Scientist: The target is a fimbrial protein from Enterobacterales: QPAIGIQTSLPGYLKALGLGLVNTAGGVSYLLSDSYGTDSRIATGVGISLSDSNGSTMNFVGWGGCAQTQDCLTTADAGWYPILTGASGNGSHSAGYNNYVHHFTATLKKLPNGHPTAGKIDATAYVLVKIQ

The starting antibody Fv, with heavy (HC) and light (LC) chains each numbered sequentially, is: VH: QVQLQQPGAELVKPGASVKLSCKASGYNFTESKMNWVKQRPGQGLEWIGNILPYVGKINYNEKFKRKATLTVDTSSSTAYMQLSSLTSDDSAVYYCVRESLINPPTFYWGQGTLVTVSA VL: DIVMTQAAPSVSVTPGESVSISCRSSKSRDSKSLSRHLYWFLQRPGQSPQLLIYRASNRASGVPDRFSGSGSGTAFTLRISRVEAEDVGVYYCLQSLETPYTFGAGTKLELK

Co-folded model of the target and the binder:
Amino acid sequence: QPAIGIQTSLPGYLKALGLGLVNTAGGVSYLLSDSYGTDSRIATGVGISLSDSNGSTMNFVGWGGCAQTQDCLTTADAGWYPILTGASGNGSHSAGYNNYVHHFTATLKKLPNGHPTAGKIDATAYVLVKIQ
Amino acid sequence: QVQLQQPGAELVKPGASVKLSCKASGYNFTESKMNWVKQRPGQGLEWIGNILPYVGKINYNEKFKRKATLTVDTSSSTAYMQLSSLTSDDSAVYYCVRESLINPPTFYWGQGTLVTVSA
Amino acid sequence: DIVMTQAAPSVSVTPGESVSISCRSSKSRDSKSLSRHLYWFLQRPGQSPQLLIYRASNRASGVPDRFSGSGSGTAFTLRISRVEAEDVGVYYCLQSLETPYTFGAGTKLELK
């Protein structure tokens, strides 16, 4: 039951929380720049959407809810996805081991009710592996 | 070690205003919400509102929107609640309550400030 | 607004026995989300409230294992086994799913 998740930075999470982009499981719908709304060189009204190889929208892992607690269900709402299934493999593996390849697409999108501004995008995310 | 320092008591006259302070230490002030809760003597708990210092977002209970004003001073890690147009119904203990945004979720309560509105 | 109802204003228990305190929500939709934002507090006489249970069933740090929370949907229970004198006080549930946050009216625990 191992899972993979893409966790936002803490500053990005706090901004997302204030903008209503964090669901009740703690999953985050858009990755925001770390200095979103505090650095005039950073674009606002936009965020990074994550999708899988089928084009299905994914959630990022946040910092509350099901992020780093063992008493939480591993769910897509919280930003967790199974490693051993749903991967697209290339058939390659090192001696005696299998590779599981996950392909993600990051797309810059207008936020719901956002009014995009010109500027840089400078966002941090962490790749997490969870074993249950 | 989380600490929330509130003055113990305030004695105020009807019609006046009071500004209650809550000085926080032992955690990152901007990574939590600060809530304010009213408790009248011998009665239950009533949520007044909260503020998220990182972005400045304030949520008020509609009952208190014209009574209370929430502010923060991030440089001193201090939250404030101003109560205006005081009446005897405002006599109560007022708690500041830190709500963690990071797991595990916690609510840590200050000792409370007893506000007495007396003619 | 979500109304949190604690139907019993008080409960009496013999020391060493067990008691349950209930809390029910007016919100019937999105009930799995409510349990993730349901908390229990104890306010001992003369003290500020302290957190006992978070996310309906998780004990806060330092809380004895004789306190347990359960429930889902709209109905939640705090169970206290082997009740001691220090457990006397008023117990409140809280929902933080939606603003305004709302508390139950409280249930006072008394010893027989």

All structures and outcomes here are computed predictions, and none has been checked by experiment.

What does HC N103G do?

Colleague: It is superior to the start by the score and becomes the parent. In CDR-H3, N103 makes a backbone-to-backbone hydrogen bond with target W63, rests against G64 and bonds to the backbone of G65. Glycine pairs its backbone with G65 instead. Losing the side chain may let the two loops fit together more comfortably.

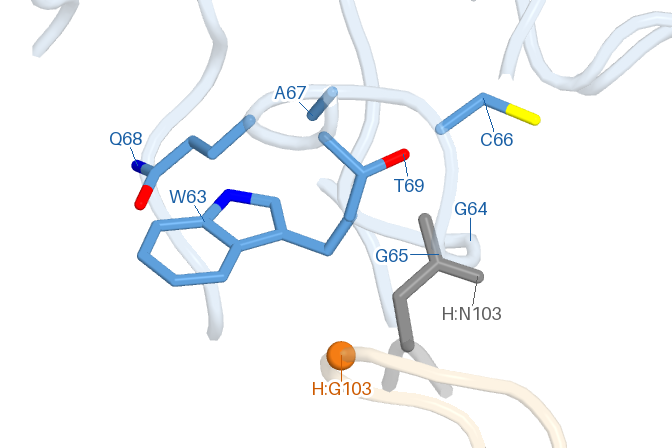
HC N103G beside target W63 to T69, with the old side chain gray, the new residue orange and the target blue. In every panel, a dashed line is a polar contact in that particular model; some don't hold up in repeat predictions, and the text doesn't count them.

Scientist: And LC N58L, in CDR-L2?

Colleague: The score is about level, so the parent stays. N58 hydrogen-bonds to target D71, which leucine only grazes. That bond appears to contribute little.

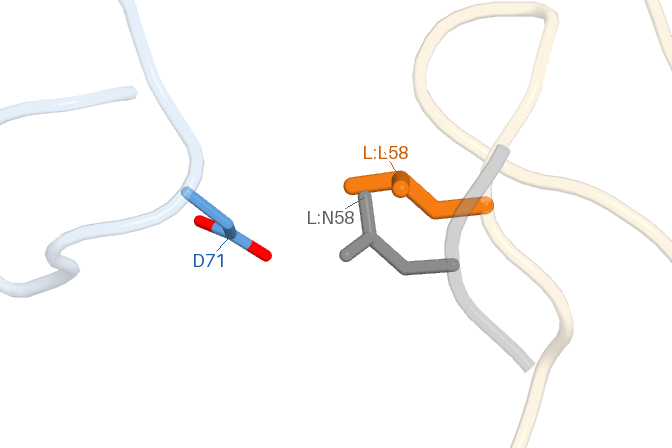
LC N58L beside target D71.

Scientist: How does HC P104W fare?

Colleague: By the score it is superior, and it is carried forward. This CDR-H3 proline hardly reaches target G65, whereas tryptophan lies against G65, C66, T69 and C72 and hydrogen-bonds to T69. Covering that loop surface with a broad ring seems to outweigh the loss of LC R36's contact with target A25.

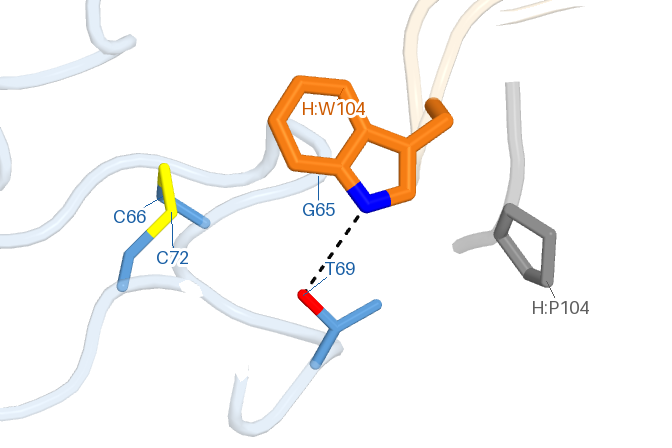
HC P104W with target G65, C66, T69 and C72.

Scientist: What about HC W104L at the same spot?

Colleague: That variant is far inferior by the score. Leucine just brushes target Q68 and T69, giving up the ring's packing and hydrogen bond. Elsewhere, HC E31 leaves target L10, and LC R55 loses its salt bridge to target D71. Being hydrophobic is apparently not enough here.

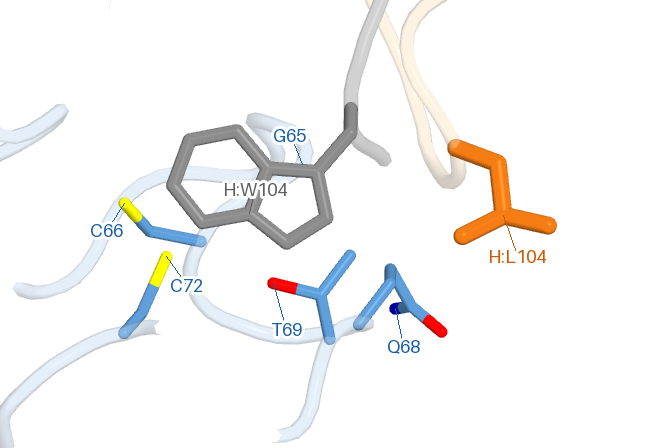
HC W104L with target G65, C66, Q68, T69 and C72.

Scientist: And HC I102N, in the same loop?

Colleague: It is far inferior to the parent by the score. I102 sits against target L10, a natural pairing of hydrophobic side chains, and a polar amide probably suits that leucine poorly. The variant cannot be placed reliably on the target, so its contacts are unknown.

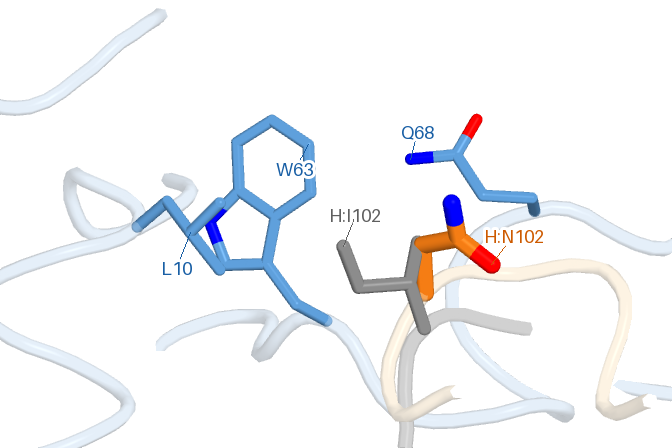
HC I102N with target L10, W63 and Q68.

Scientist: What comes of LC R36M, in CDR-L1?

Colleague: The score marks it as inferior, so arginine stays. R36 skims target A25, C66, D71 and C72, while methionine skims only C66. A positive charge near D71 might help, but such faint contacts do not settle the cause.

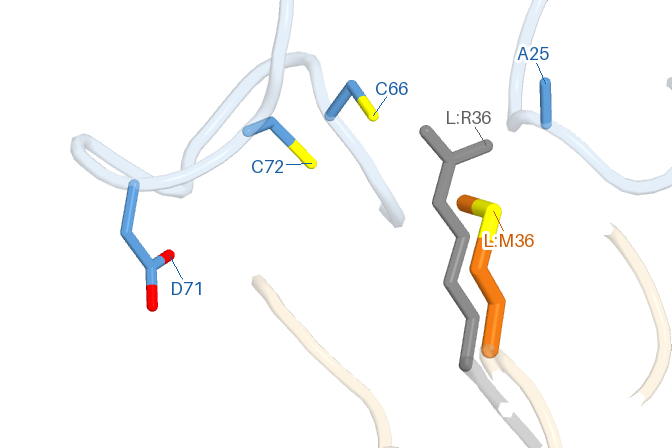
LC R36M with target A25, C66, D71 and C72.

Scientist: What does HC K57R do in CDR-H2?

Colleague: It is inferior by the score. Both side chains lie against target G18, and arginine adds a hydrogen bond to its backbone. With the charge preserved and a bond gained, the contacts do not explain the decline.

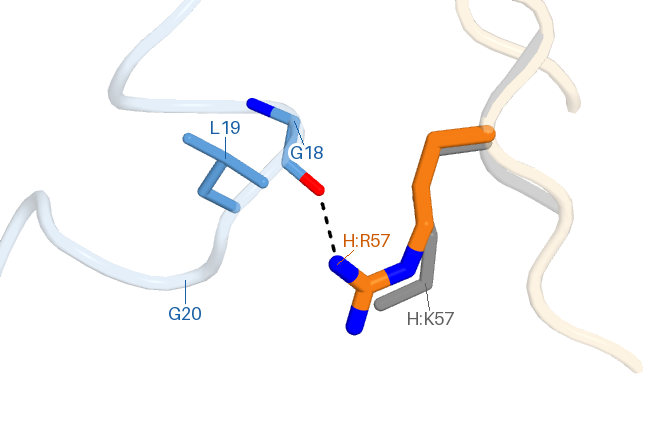
HC K57R with target G18, L19 and G20.

Scientist: How about HC W104I?

Colleague: This swap is inferior by the score, and tryptophan stays. Isoleucine trades the ring's contacts for a light touch on target G65. HC E31 moves from target L10 to L14, and HC L52 leaves target L17. LC R36 regains target A25 and LC R55 bonds to the target's G65 backbone, but these gains seem unable to replace the ring.

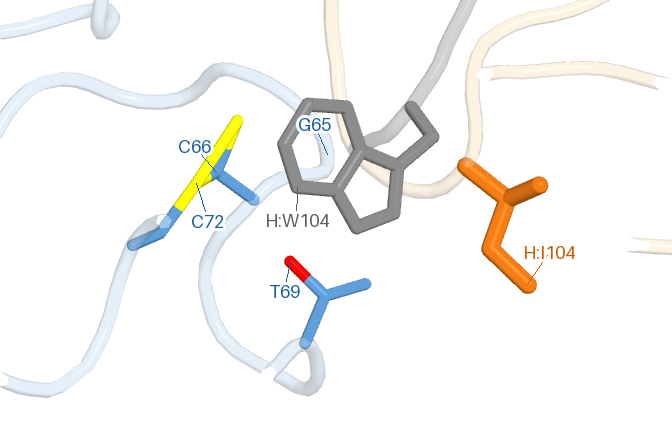
HC W104I with target G65, C66, T69 and C72.

Scientist: And HC T30Y, in CDR-H1?

Colleague: By the score, it is far inferior. Threonine and tyrosine alike scarcely reach target L14, yet HC W104 loses its hydrogen bond to target T69. The effect may be indirect, since the local contacts do not account for so large a drop.

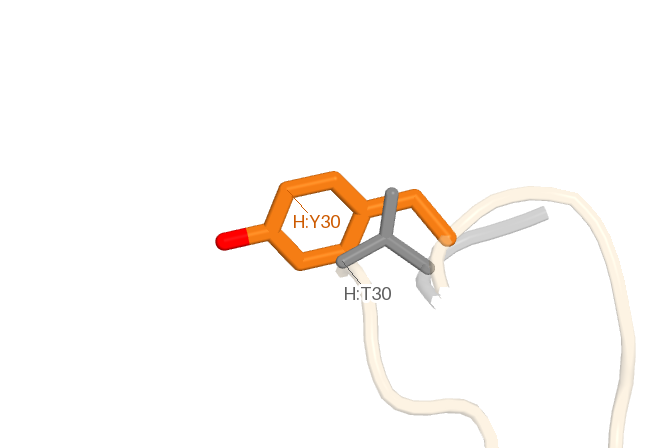
HC T30Y, with no target residue near enough to draw.

Scientist: What happens with HC G103V?

Colleague: It comes out far inferior by the score. In the current parent, G103 makes backbone-to-backbone hydrogen bonds with target W63 and G65. The valine variant has no dependable predicted placement. A side chain that branches so near the backbone may crowd this close approach.

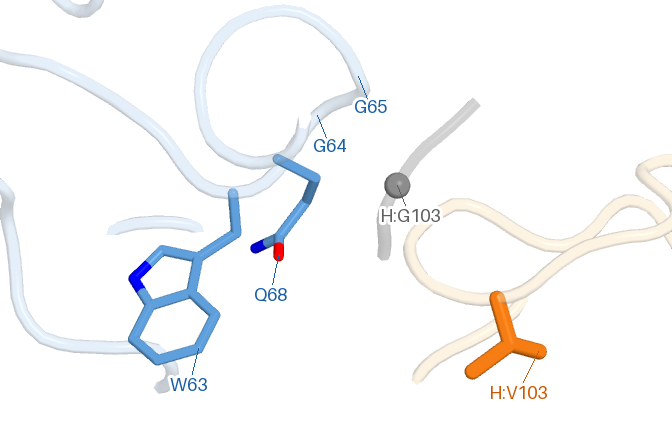
HC G103V laid onto the parent's pose, with target W63, G64, G65 and Q68.

Scientist: What about HC L101V together with LC L97S?

Colleague: The pair is superior by the score and becomes the parent. In CDR-H3, valine keeps leucine's contact with target L17 and adds Y13, so the shorter hydrophobic side chain may fit this helical surface better. In CDR-L3, serine only grazes target T24, where leucine had packed, and LC S33 now rests against T24.

HC E31 also moves from target L10 to L14, while HC W104 gains a bond to the target's G65 backbone and stops packing against T69. Neither swap appears alone, so neither can take the credit.

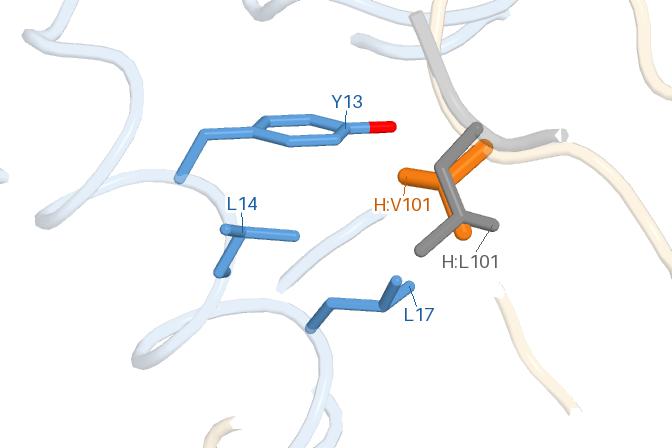
HC L101V with target Y13, L14 and L17.

Scientist: How does LC R36Y do on that parent?

Colleague: It roughly ties by the score and is not kept. Here R36 lies against target T24 and A25, hydrogen-bonds to T24 and forms a salt bridge with D77. Tyrosine instead leans on A25 and C66, while HC W104 gains packing against target T69 and C72. The added packing may offset the lost polar contacts.

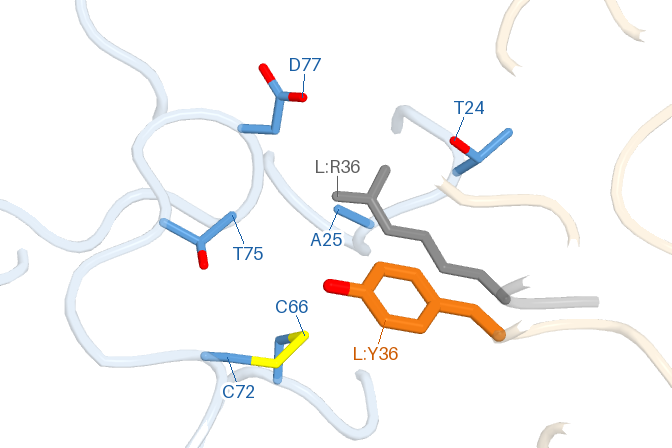
LC R36Y with target T24, A25, C66, C72, T75 and D77.

Scientist: And HC K33I with LC S97W?

Colleague: Together they are far inferior by the score. In CDR-H1, K33 rests on target L17, which the shorter isoleucine hardly reaches. The new tryptophan packs against target T24, and HC W104 gains target C72. Lost reach at HC 33 or excess bulk at LC 97 could be responsible, and this variant cannot separate them.

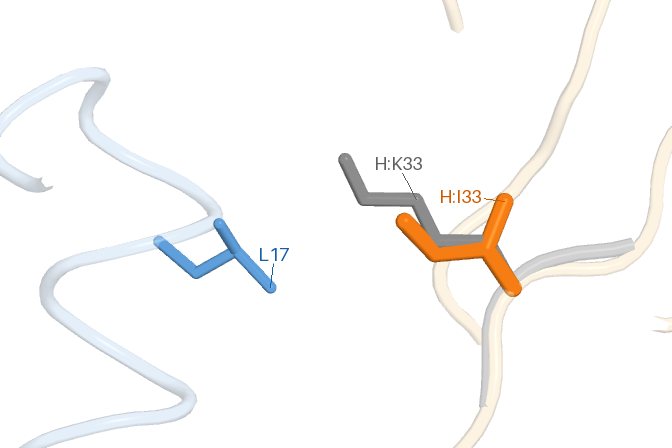
HC K33I beside target L17.

Scientist: What does HC G103T give?

Colleague: A variant that is inferior by the score. Glycine's backbone bonds to target W63 and G65 give way to glancing contact with W63, G64 and G65. LC R36 also loses its hold on target T24 and its salt bridge to D77. Glycine has outdone asparagine, valine and threonine, which suggests there is little room for a side chain, polar or not.

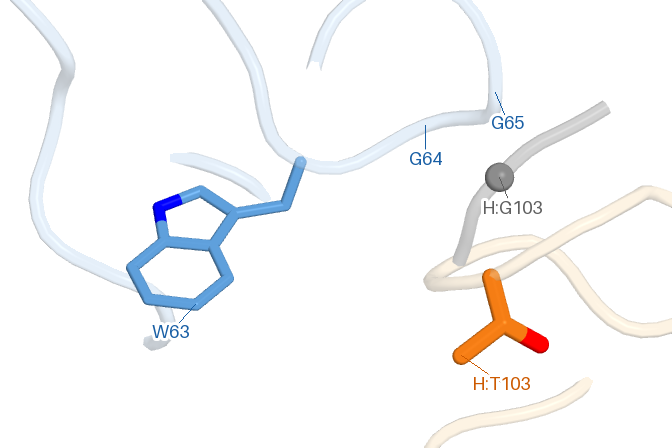
HC G103T with target W63, G64 and G65.

Scientist: How about HC Y54I with LC S97K?

Colleague: That combination is far inferior by the score. In CDR-H2, Y54 spans target P11, L14 and K15 on the helical surface. The variant shifts its pose, putting I54 against target L19 and L111, with a backbone hydrogen bond to N113. LC S97's faint touch on target T24 goes, and lysine finds no stable partner. LC S33 also loses T24, and HC W104 loses its bond to target G65. Either swap could drive the shift.

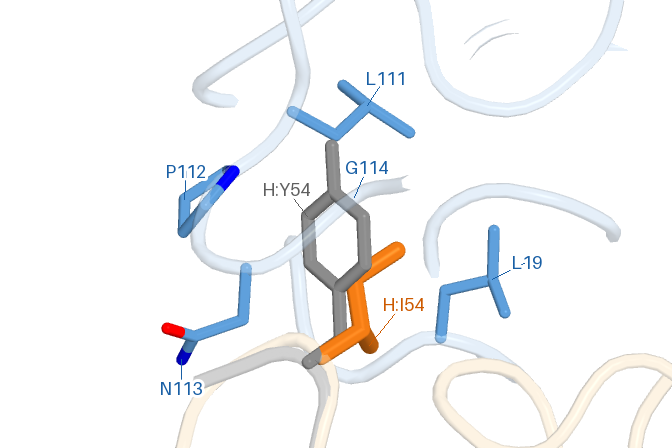
HC Y54I, with the parent laid onto the variant's pose, near target L19, L111, P112, N113 and G114.

Scientist: And HC K57W?

Colleague: The score rates it inferior, so lysine stays. Like arginine, tryptophan keeps the contact with target G18 and adds a hydrogen bond to its backbone. Both are bulkier than lysine, which may carry a cost, though the contacts do not show one.

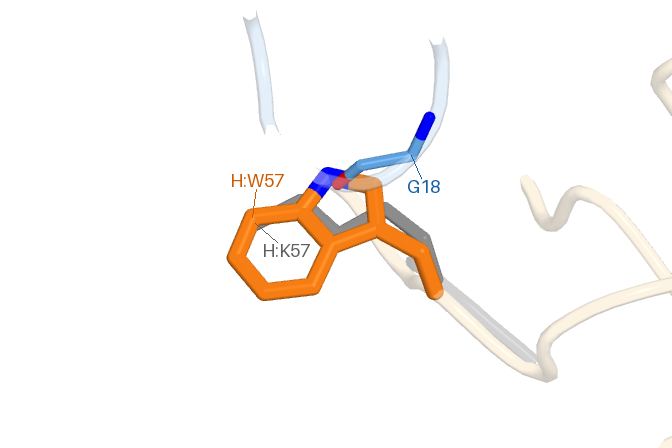
HC K57W beside target G18.

Scientist: What about HC Y54G with LC S97K?

Colleague: They are inferior to the parent by the score. Glycine gives up the ring's packing against target P11, L14 and K15, and lysine loses serine's light touch on T24, leaving neither with a lasting contact. HC E31 comes off target L14, and LC S33 off target T24. Losing the ring is a plausible cause, but both Y54 swaps come with LC S97K, so the blame cannot be divided.

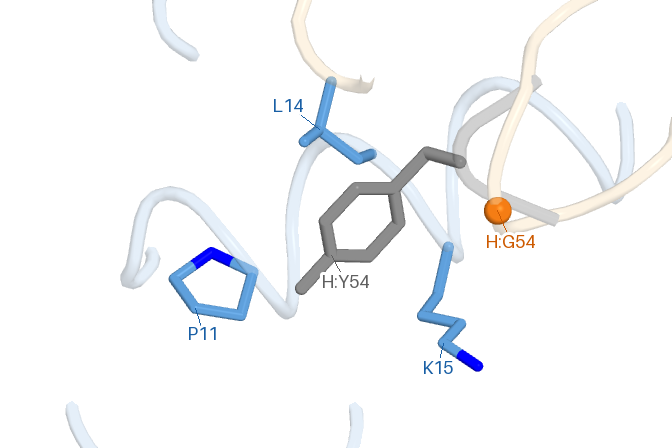
HC Y54G with target P11, L14 and K15.

Scientist: Which design is best overall?

Colleague: The one carrying HC L101V, N103G and P104W with LC L97S. It is far superior to the start by the score, and its interface is predicted with confidence. Its sequence is: VH: QVQLQQPGAELVKPGASVKLSCKASGYNFTESKMNWVKQRPGQGLEWIGNILPYVGKINYNEKFKRKATLTVDTSSSTAYMQLSSLTSDDSAVYYCVRESVIGWPTFYWGQGTLVTVSA VL: DIVMTQAAPSVSVTPGESVSISCRSSKSRDSKSLSRHLYWFLQRPGQSPQLLIYRASNRASGVPDRFSGSGSGTAFTLRISRVEAEDVGVYYCLQSSETPYTFGAGTKLELK

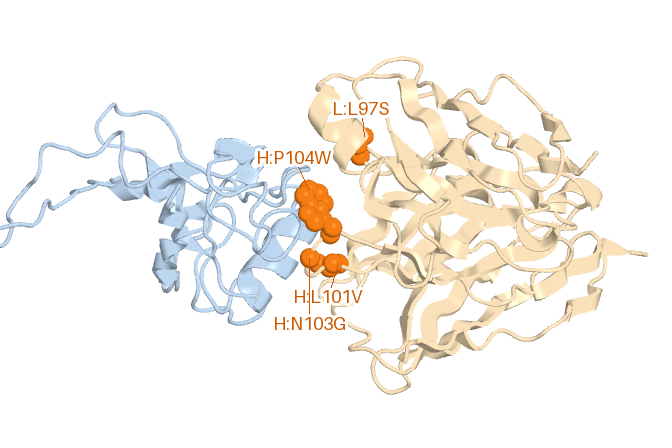
The whole final complex, with the target pale blue, the binder pale orange and side chains that differ from the start as orange spheres.

Scientist: So what does this target want from a binder?

Colleague: The predictions favor a CDR-H3 that engages both the target's helical patch and its loop around G65. The clearest preferences are hydrophobic isoleucine at HC 102 against target L10, glycine at HC 103 for backbone pairing with target W63 and G65, and tryptophan at HC 104 over target G65 and C66. Valine at HC 101, against target Y13 and L17, is favored jointly with a small serine at LC 97.

Around that core, the predictions favor keeping HC K57 at target G18 and, judging only from paired swaps, the aromatic HC Y54 and the long HC K33 on the helical patch. Polar LC S33, R36 and H37 bond to target T24, while LC R36 and R55 meet the acidic target D77 and D71, respectively. Tyrosine at LC 36 and leucine at LC 58 are tolerated.

The predictions argue against a side chain at HC 103, asparagine at HC 102, aliphatic replacements at HC 104, bulkier residues at HC 30 or 57, and methionine at LC 36. Tryptophan and lysine at LC 97 are suspect, though neither is isolated. An extra hydrogen bond is not in itself a reason to expect tighter binding.